The binder covers a mostly helical surface, where a charged stretch lies alongside a more hydrophobic one, with strand and loop residues at the edge. This surface belongs to an anti-sigma factor from Actinomycetota, possibly a single domain of it.

Target sequence: MSIALHLPAKPEYAALARTLAATIAARCELSYDRVEDARLAIDEAFNQVVLNAPADAEIVCTFLEEVGALEFMVQSRTLLESGLPTNTFSWTVLSALADELRATNVDGILTVVARVQEQHNEAA

Starting nanobody (VHH): QVQLVESGGALVQPGGSLRLSCAASGFTFRVLSTRWYRQAPGKEREWVAGIKERTGSPSYEDSVKGRFTISRDDARNTVYLQMNSLKPEDTAVYYCAKLVRLSDGRLATYWGQGTQVTVSS

Backbone model:
Amino acid sequence: MSIALHLPAKPEYAALARTLAATIAARCELSYDRVEDARLAIDEAFNQVVLNAPADAEIVCTFLEEVGALEFMVQSRTLLESGLPTNTFSWTVLSALADELRATNVDGILTVVARVQEQHNEAA
Amino acid sequence: QVQLVESGGALVQPGGSLRLSCAASGFTFRVLSTRWYRQAPGKEREWVAGIKERTGSPSYEDSVKGRFTISRDDARNTVYLQMNSLKPEDTAVYYCAKLVRLSDGRLATYWGQGTQVTVSS
Repeated sequence: MSIALHLPAKPEYAALARTLAATIAARCELSYDRVEDARLAIDEAFNQVVLNAPADAEIVCTFLEEVGALEFMVQSRTLLESGLPTNTFSWTVLSALADELRATNVDGILTVVARVQEQHNEAA
Repeated sequence: QVQLVESGGALVQPGGSLRLSCAASGFTFRVLSTRWYRQAPGKEREWVAGIKERTGSPSYEDSVKGRFTISRDDARNTVYLQMNSLKPEDTAVYYCAKLVRLSDGRLATYWGQGTQVTVSS
């Protein structure tokens, strides 16, 4: 089951993405800490996508619900010529919050995908 | 009160080893990651290594891969940086930083005071 939220690519709409992410993460049976991690992760992803979007762009946030996990995708047209830089504080924050994270730029469309899960099955 | 204290910096010959420690106390906030940075004279502070607190997963800057190892001891609330095969270009003040989520949900970084590492022939 997936849910999609379509917004103007403007910073003031990040709050809607955060609120929906927290609600859906709770439905995925994530603990309080992981719901907060998901909320912060989508906030950071949304802001990075918006920062690099043309003024008239639309941003699409897609949420895939699973028991014990939430995957989200934040997507928009982008002014970037390549992928999202990974040597930034923003990427550090996303990487600390998400269990899986990737960003792609295909045909001028920037997509950030992150997965937040309750259980981490890998030994560190 | 919150404290983040580095130790283990010293003068060492090229090829030598050091272990830095980052001891934390008084943290009531959820720590998301612990990272080591360094700053050489006249240069900007640069990231060296990090560990995700949730998973223990380490990451390293390219120039230190294979020589440095980040680890943690949860019982002592301490994160370590084991530095092997030290080179003169590793000379710097090394800083420990913790990225945390505050009780109001904001993110913040806490820094230690730094510990001097000098690699000299």

Residues are numbered sequentially along each chain, not by an antibody scheme, and CDR1, CDR2 and CDR3 are the nanobody's binding loops. Every structure and outcome here is a computer prediction, not a measurement. Each trial makes one or more swaps in the reference, the best design so far.

Problem 1. What does R54F, an aromatic swap in CDR2, do to the starting design?

Solution. Predicted affinity falls. Binder Arg54 forms a salt bridge with target Asp99, donates hydrogen bonds to the backbone of Gln117 and Glu118, and rests against Arg34 despite their shared charge. Phenylalanine offers neither charge nor side-chain donors, a likely cause, though the variant cannot be placed reliably on the target.

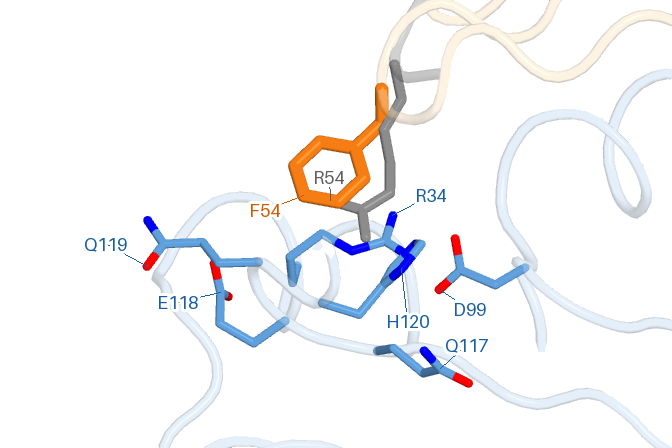
R54F near target Arg34, Asp99 and Glu118, with the old side chain gray, the new one orange and target residues blue. Dashes in these pictures mark polar contacts in a single prediction; the description keeps to bonds found in a majority of the models.

Problem 2. How does R54V+T55Q+L99W, spanning CDR2 and CDR3, compare?

Solution. It is a poorer predicted binder. Besides Arg54, the binder gives up Thr55, which lies against target His120, and Leu99, which meets target Phe89 and Val93. The variant's position is too uncertain to reveal new contacts, and no single swap can be blamed.

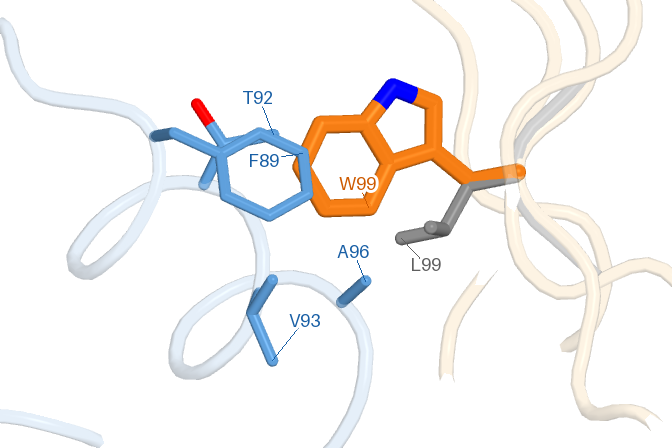
L99W, with the variant overlaid on the earlier design's pose, near target Phe89, Thr92 and Val93.

Problem 3. What happens with the polar swap R54Q?

Solution. The variant is predicted to bind worse, so the starting design remains the reference. No dependable binding geometry emerges. Glutamine can donate hydrogen bonds, but it is shorter than arginine and neutral, so it cannot replace the salt bridge to target Asp99.

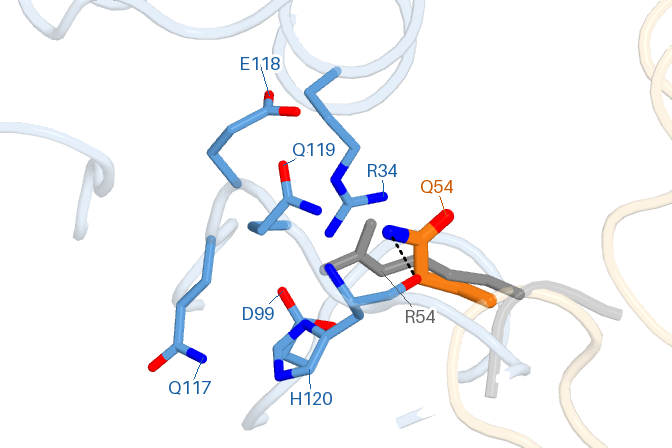
R54Q beside target Arg34, Asp99, Gln117 and Glu118.

Problem 4. What follows from T109Q in CDR3?

Solution. This is a predicted gain, and T109Q is carried forward. Binder Thr109 only grazes target Phe89, whereas Gln109 settles against it. The longer side chain probably helps by covering more of the aromatic ring.

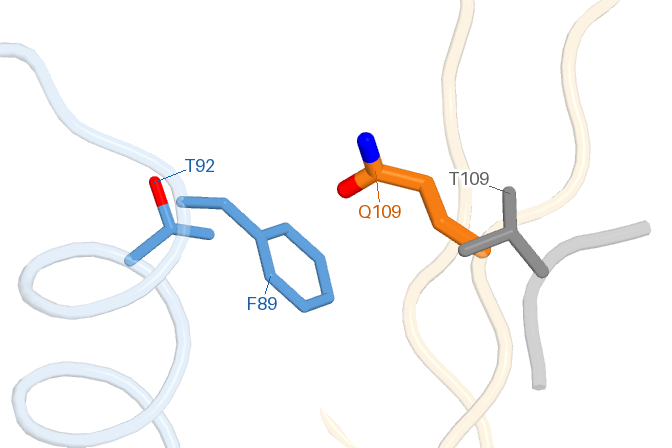
T109Q with target Phe89 and Thr92.

Problem 5. How does the new reference respond to R54K+T55L+G105E?

Solution. Predicted affinity falls steeply. In the reference, binder Arg54 holds its polar partners, Thr55 touches target His120, and Gly105 brushes target Leu40. The variant has no trustworthy placement. Lysine keeps the charge but lacks arginine's broad array of donors, which may matter, although either accompanying swap could also be responsible.

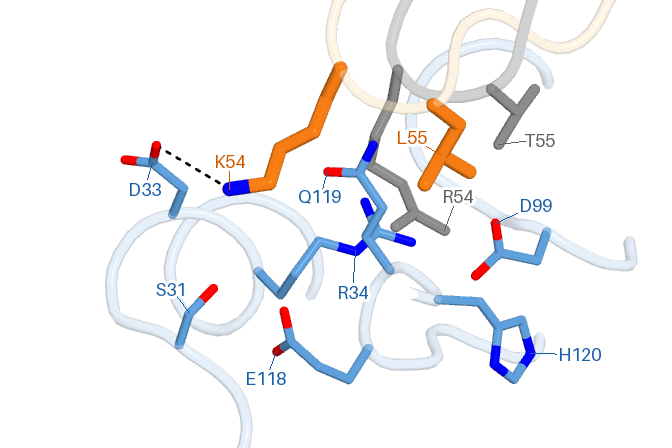
R54K+T55L near target Arg34, Asp99, Glu118 and His120.

Problem 6. What is the effect of R101K+G105S+L107I, all in CDR3?

Solution. The result is a better predicted binder and becomes the reference. Binder Lys101 keeps arginine's contact with target Leu40 but loses its salt bridge to Asp33. Binder Ser105 lightly touches target Glu36, Arg39 and Leu40, where glycine reaches only Leu40. Binder Ile107 stays against target Val93, and the binder's Leu99 adds a contact with target Thr92. The loop may fit more snugly, but the credit belongs to the three swaps together.

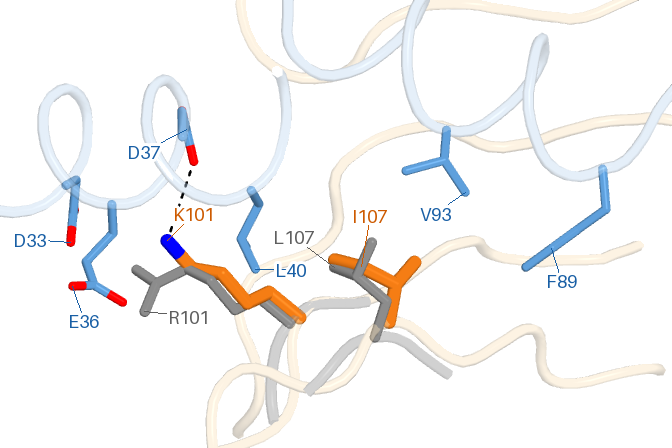
R101K+L107I among target Asp33, Asp37, Leu40 and Val93.

Problem 7. What does removing a CDR3 side chain through R106G do?

Solution. Predicted binding is about the same, and the reference keeps Arg106. Neither residue makes lasting contact with the target, which probably explains the tolerance. Elsewhere, binder Lys101 gains a salt bridge to target Glu36, and binder Arg30 no longer lies close to the like charge of target Arg34, with no clear net benefit.

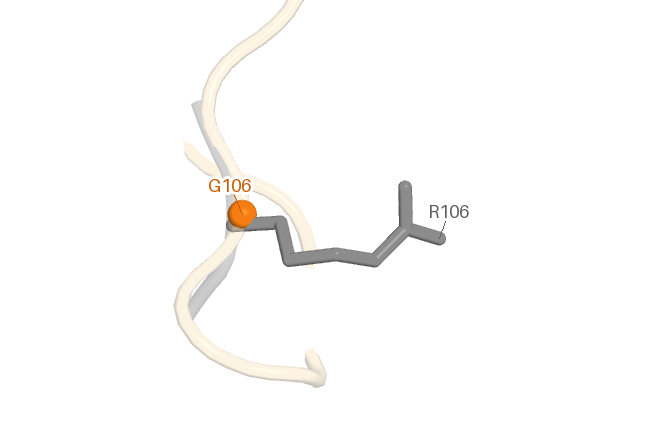
R106G, with no target residue near enough to draw.

Problem 8. How does I107T in CDR3 fare?

Solution. It brings a predicted loss. Both side chains touch target Val93, but threonine is smaller and more polar, and presumably suits this hydrophobic partner less well. Binder Arg35 also loses a hydrogen bond to target Thr92.

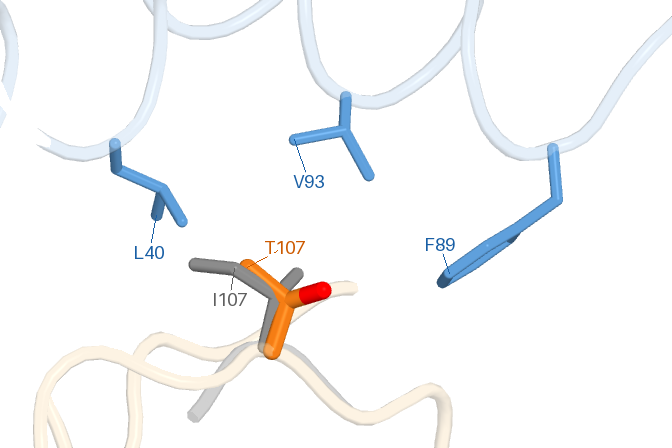
I107T beside target Leu40, Phe89 and Val93.

Problem 9. What happens when R54S puts a small polar residue in CDR2?

Solution. The design is predicted to bind far worse. Binder Ser54 touches only target Gln119, giving up the Asp99 salt bridge, the Glu118 backbone hydrogen bond and the packing against Arg34 and His120. Binder Thr55 also leaves target His120. Together with the phenylalanine and glutamine results, this suggests that the site favors arginine's combination of reach, charge and donors.

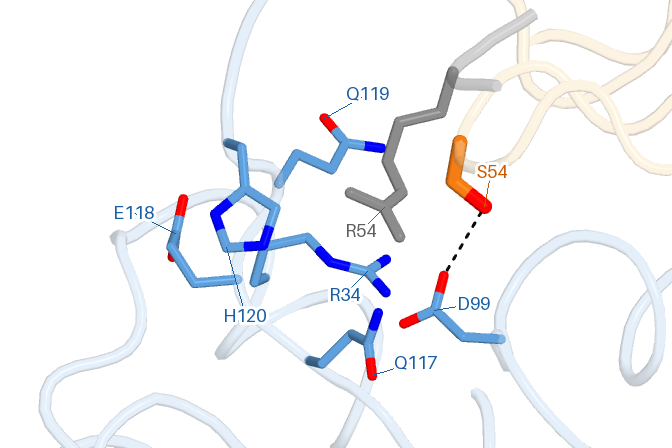
R54S near target Asp99, Glu118, Gln119 and His120.

Problem 10. What comes of E53D, which shortens an acidic side chain in CDR2?

Solution. Predicted affinity rises, and Asp53 joins the reference. Neither residue has a steady partner on the target, and binder Leu99 loses its contact with target Val93. The contacts do not explain this result.

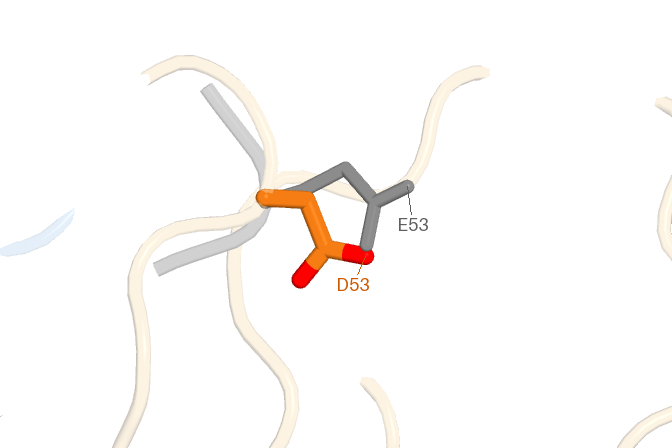
E53D, with no target residue close enough to show.

Problem 11. How does R30S in CDR1 affect the design?

Solution. The predicted loss is large. Binder Arg30 lies against target Asp33 and forms a salt bridge with Asp37, while serine holds neither. Binder Arg54 now pairs with target Asp37, abandoning Asp99 and the Glu118 backbone, and binder Thr55 loses target His120. Arg30 therefore seems to help keep CDR2 in place as well.

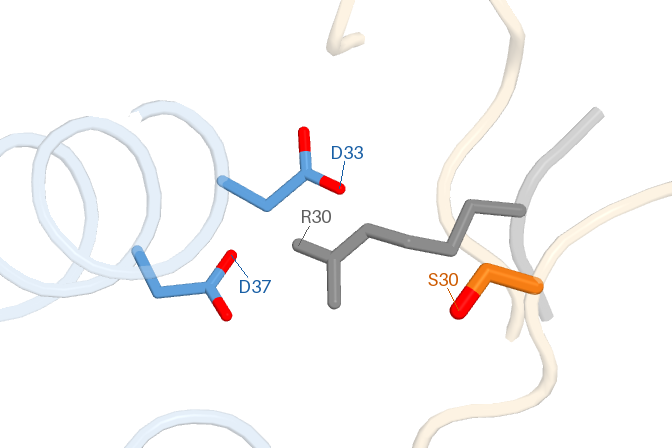
R30S with target Asp33 and Asp37.

Problem 12. What does the hydrophobic swap S105I do in CDR3?

Solution. It gives a poorer predicted binder. In the current reference, binder Ser105 forms a hydrogen bond with target Glu36. Isoleucine has no hydroxyl and merely skims target Arg39 and Leu40. Other contacts appear, from binder Leu99 to target Val93, binder Lys101 to target Glu36, and the backbone of binder Asp104 to target Arg39, but they apparently do not compensate.

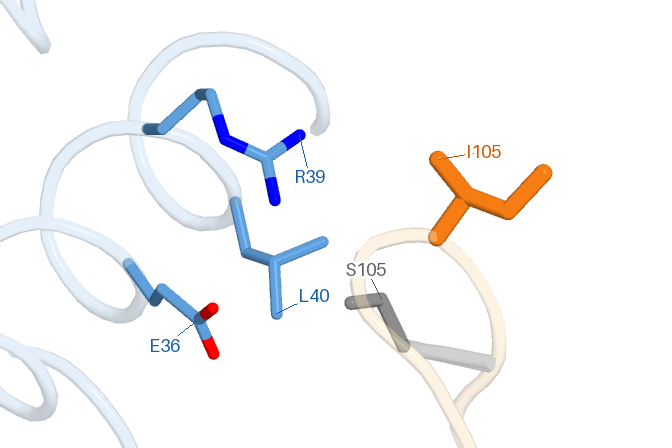
S105I beside target Glu36, Arg39 and Leu40.

Problem 13. What is the outcome of R30N, which places an amide in CDR1?

Solution. Predicted affinity drops sharply. Binder Asn30 keeps neither of arginine's contacts with target Asp33 and Asp37. Once more, binder Arg54 loses the target's Glu118 backbone and binder Thr55 loses target His120. Two short, neutral replacements now point to a preference for a long, positive side chain at this acidic patch.

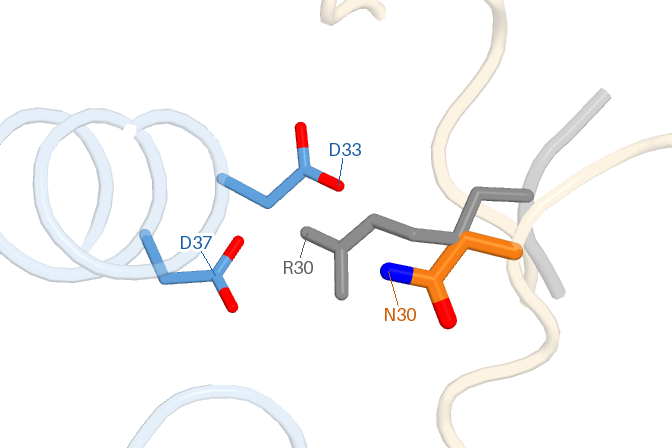
R30N near target Asp33 and Asp37.

Problem 14. How does K52F in CDR2 compare with the reference?

Solution. It is predicted to bind worse. Binder Lys52 donates hydrogen bonds to the backbone of target Ser95 and Ala98, at the end of a helix, where exposed carbonyls generally suit a positive group. Phenylalanine instead leans on target Ser95 and Ala96, and binder Leu32 also reaches that alanine. The added packing seems a poor exchange for the hydrogen bonds.

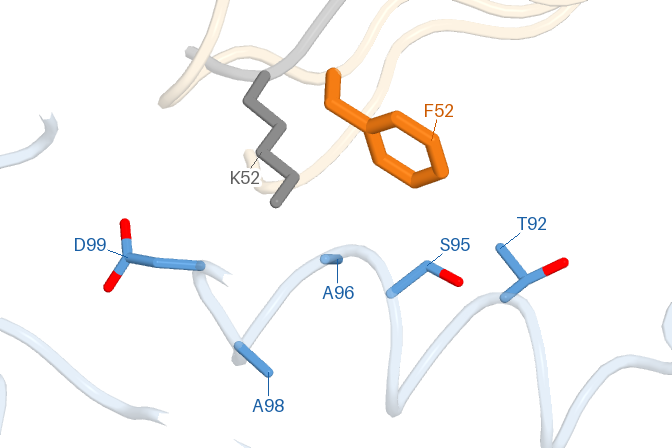
K52F with target Ser95, Ala96 and Ala98.

Problem 15. What happens when T55Y enlarges a CDR2 side chain?

Solution. The variant is a much poorer predicted binder. Binder Thr55 sits against target His120, whereas Tyr55 meets target Gln119, and binder Lys52 gains contact with target Ala96. The ring may be too bulky for threonine's place, though these modest changes do not fully explain so large an effect.

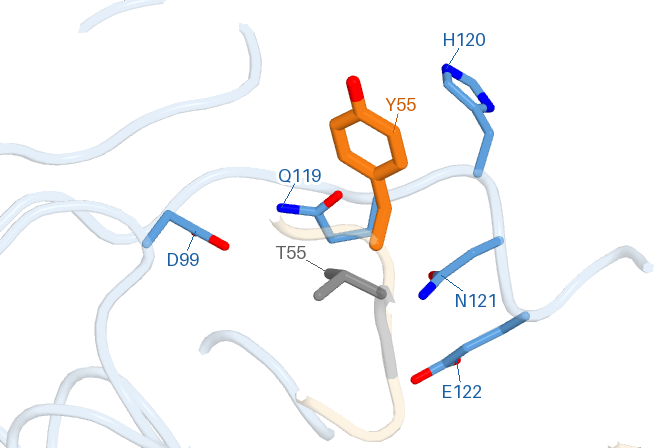
T55Y near target Gln119, His120 and Asn121.

Problem 16. What follows from K52S in CDR2?

Solution. There is a predicted loss, and the reference stands. Binder Ser52 makes no lasting contact in place of lysine's bonds to target Ser95 and Ala98, and binder Leu32 parts from target Leu97. Serine is probably too short and phenylalanine has no donor, so both results suggest that these backbone hydrogen bonds matter.

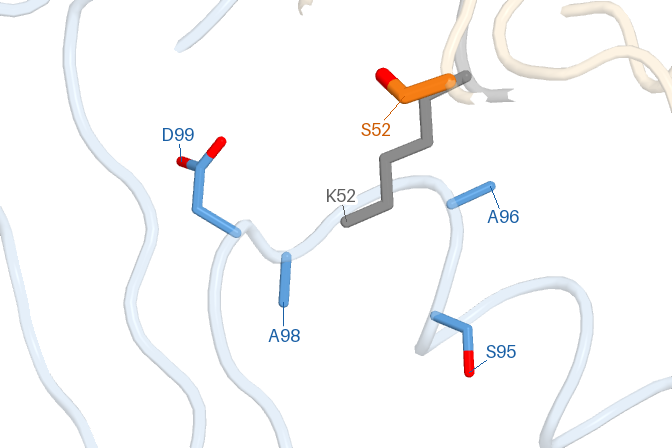
K52S beside target Ser95, Ala96 and Ala98.

The best design overall is the reference from trial 10, carrying E53D+R101K+G105S+L107I+T109Q. It is predicted to bind far better than the starting design, with moderate confidence in its modelled interface.

Final sequence: QVQLVESGGALVQPGGSLRLSCAASGFTFRVLSTRWYRQAPGKEREWVAGIKDRTGSPSYEDSVKGRFTISRDDARNTVYLQMNSLKPEDTAVYYCAKLVKLSDSRIAQYWGQGTQVTVSS

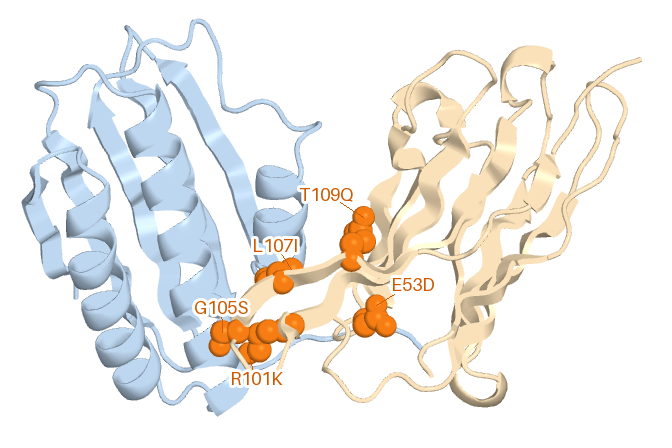
The whole final complex, with the target pale blue, the binder pale orange and side chains that differ from the start as orange spheres.

Against this target, the predictions favor long, positive side chains at three binder positions. Arg30 pairs with target Asp37, Lys52 reaches the backbone of target Ser95 and Ala98, and Arg54 engages target Asp99 and the Glu118 backbone. Beside them, the binder's compact Thr55 suits target His120.

On the more hydrophobic stretch, the favored design places binder Leu32 against target Leu97, binder Leu99 against target Phe89 and Thr92, and binder Ile107 against target Val93 and Leu97. Binder Arg35 adds a hydrogen bond to target Thr92. On the charged stretch, binder Lys101 ends up touching target Leu40 and pairing with Asp37, while the small hydroxyl of binder Ser105 bonds to target Glu36. The binder's Asp53 and Gln109 are also favored, although neither is among the final design's main contacts.

The predictions argue against short, neutral residues at binder position 30, uncharged replacements at 52 or 54, a bulky ring at 55, a branched hydrophobe at 105 and a small polar residue at 107. Above all, they favor keeping the salt bridges and backbone hydrogen bonds of CDR1 and CDR2 over trading them for extra packing.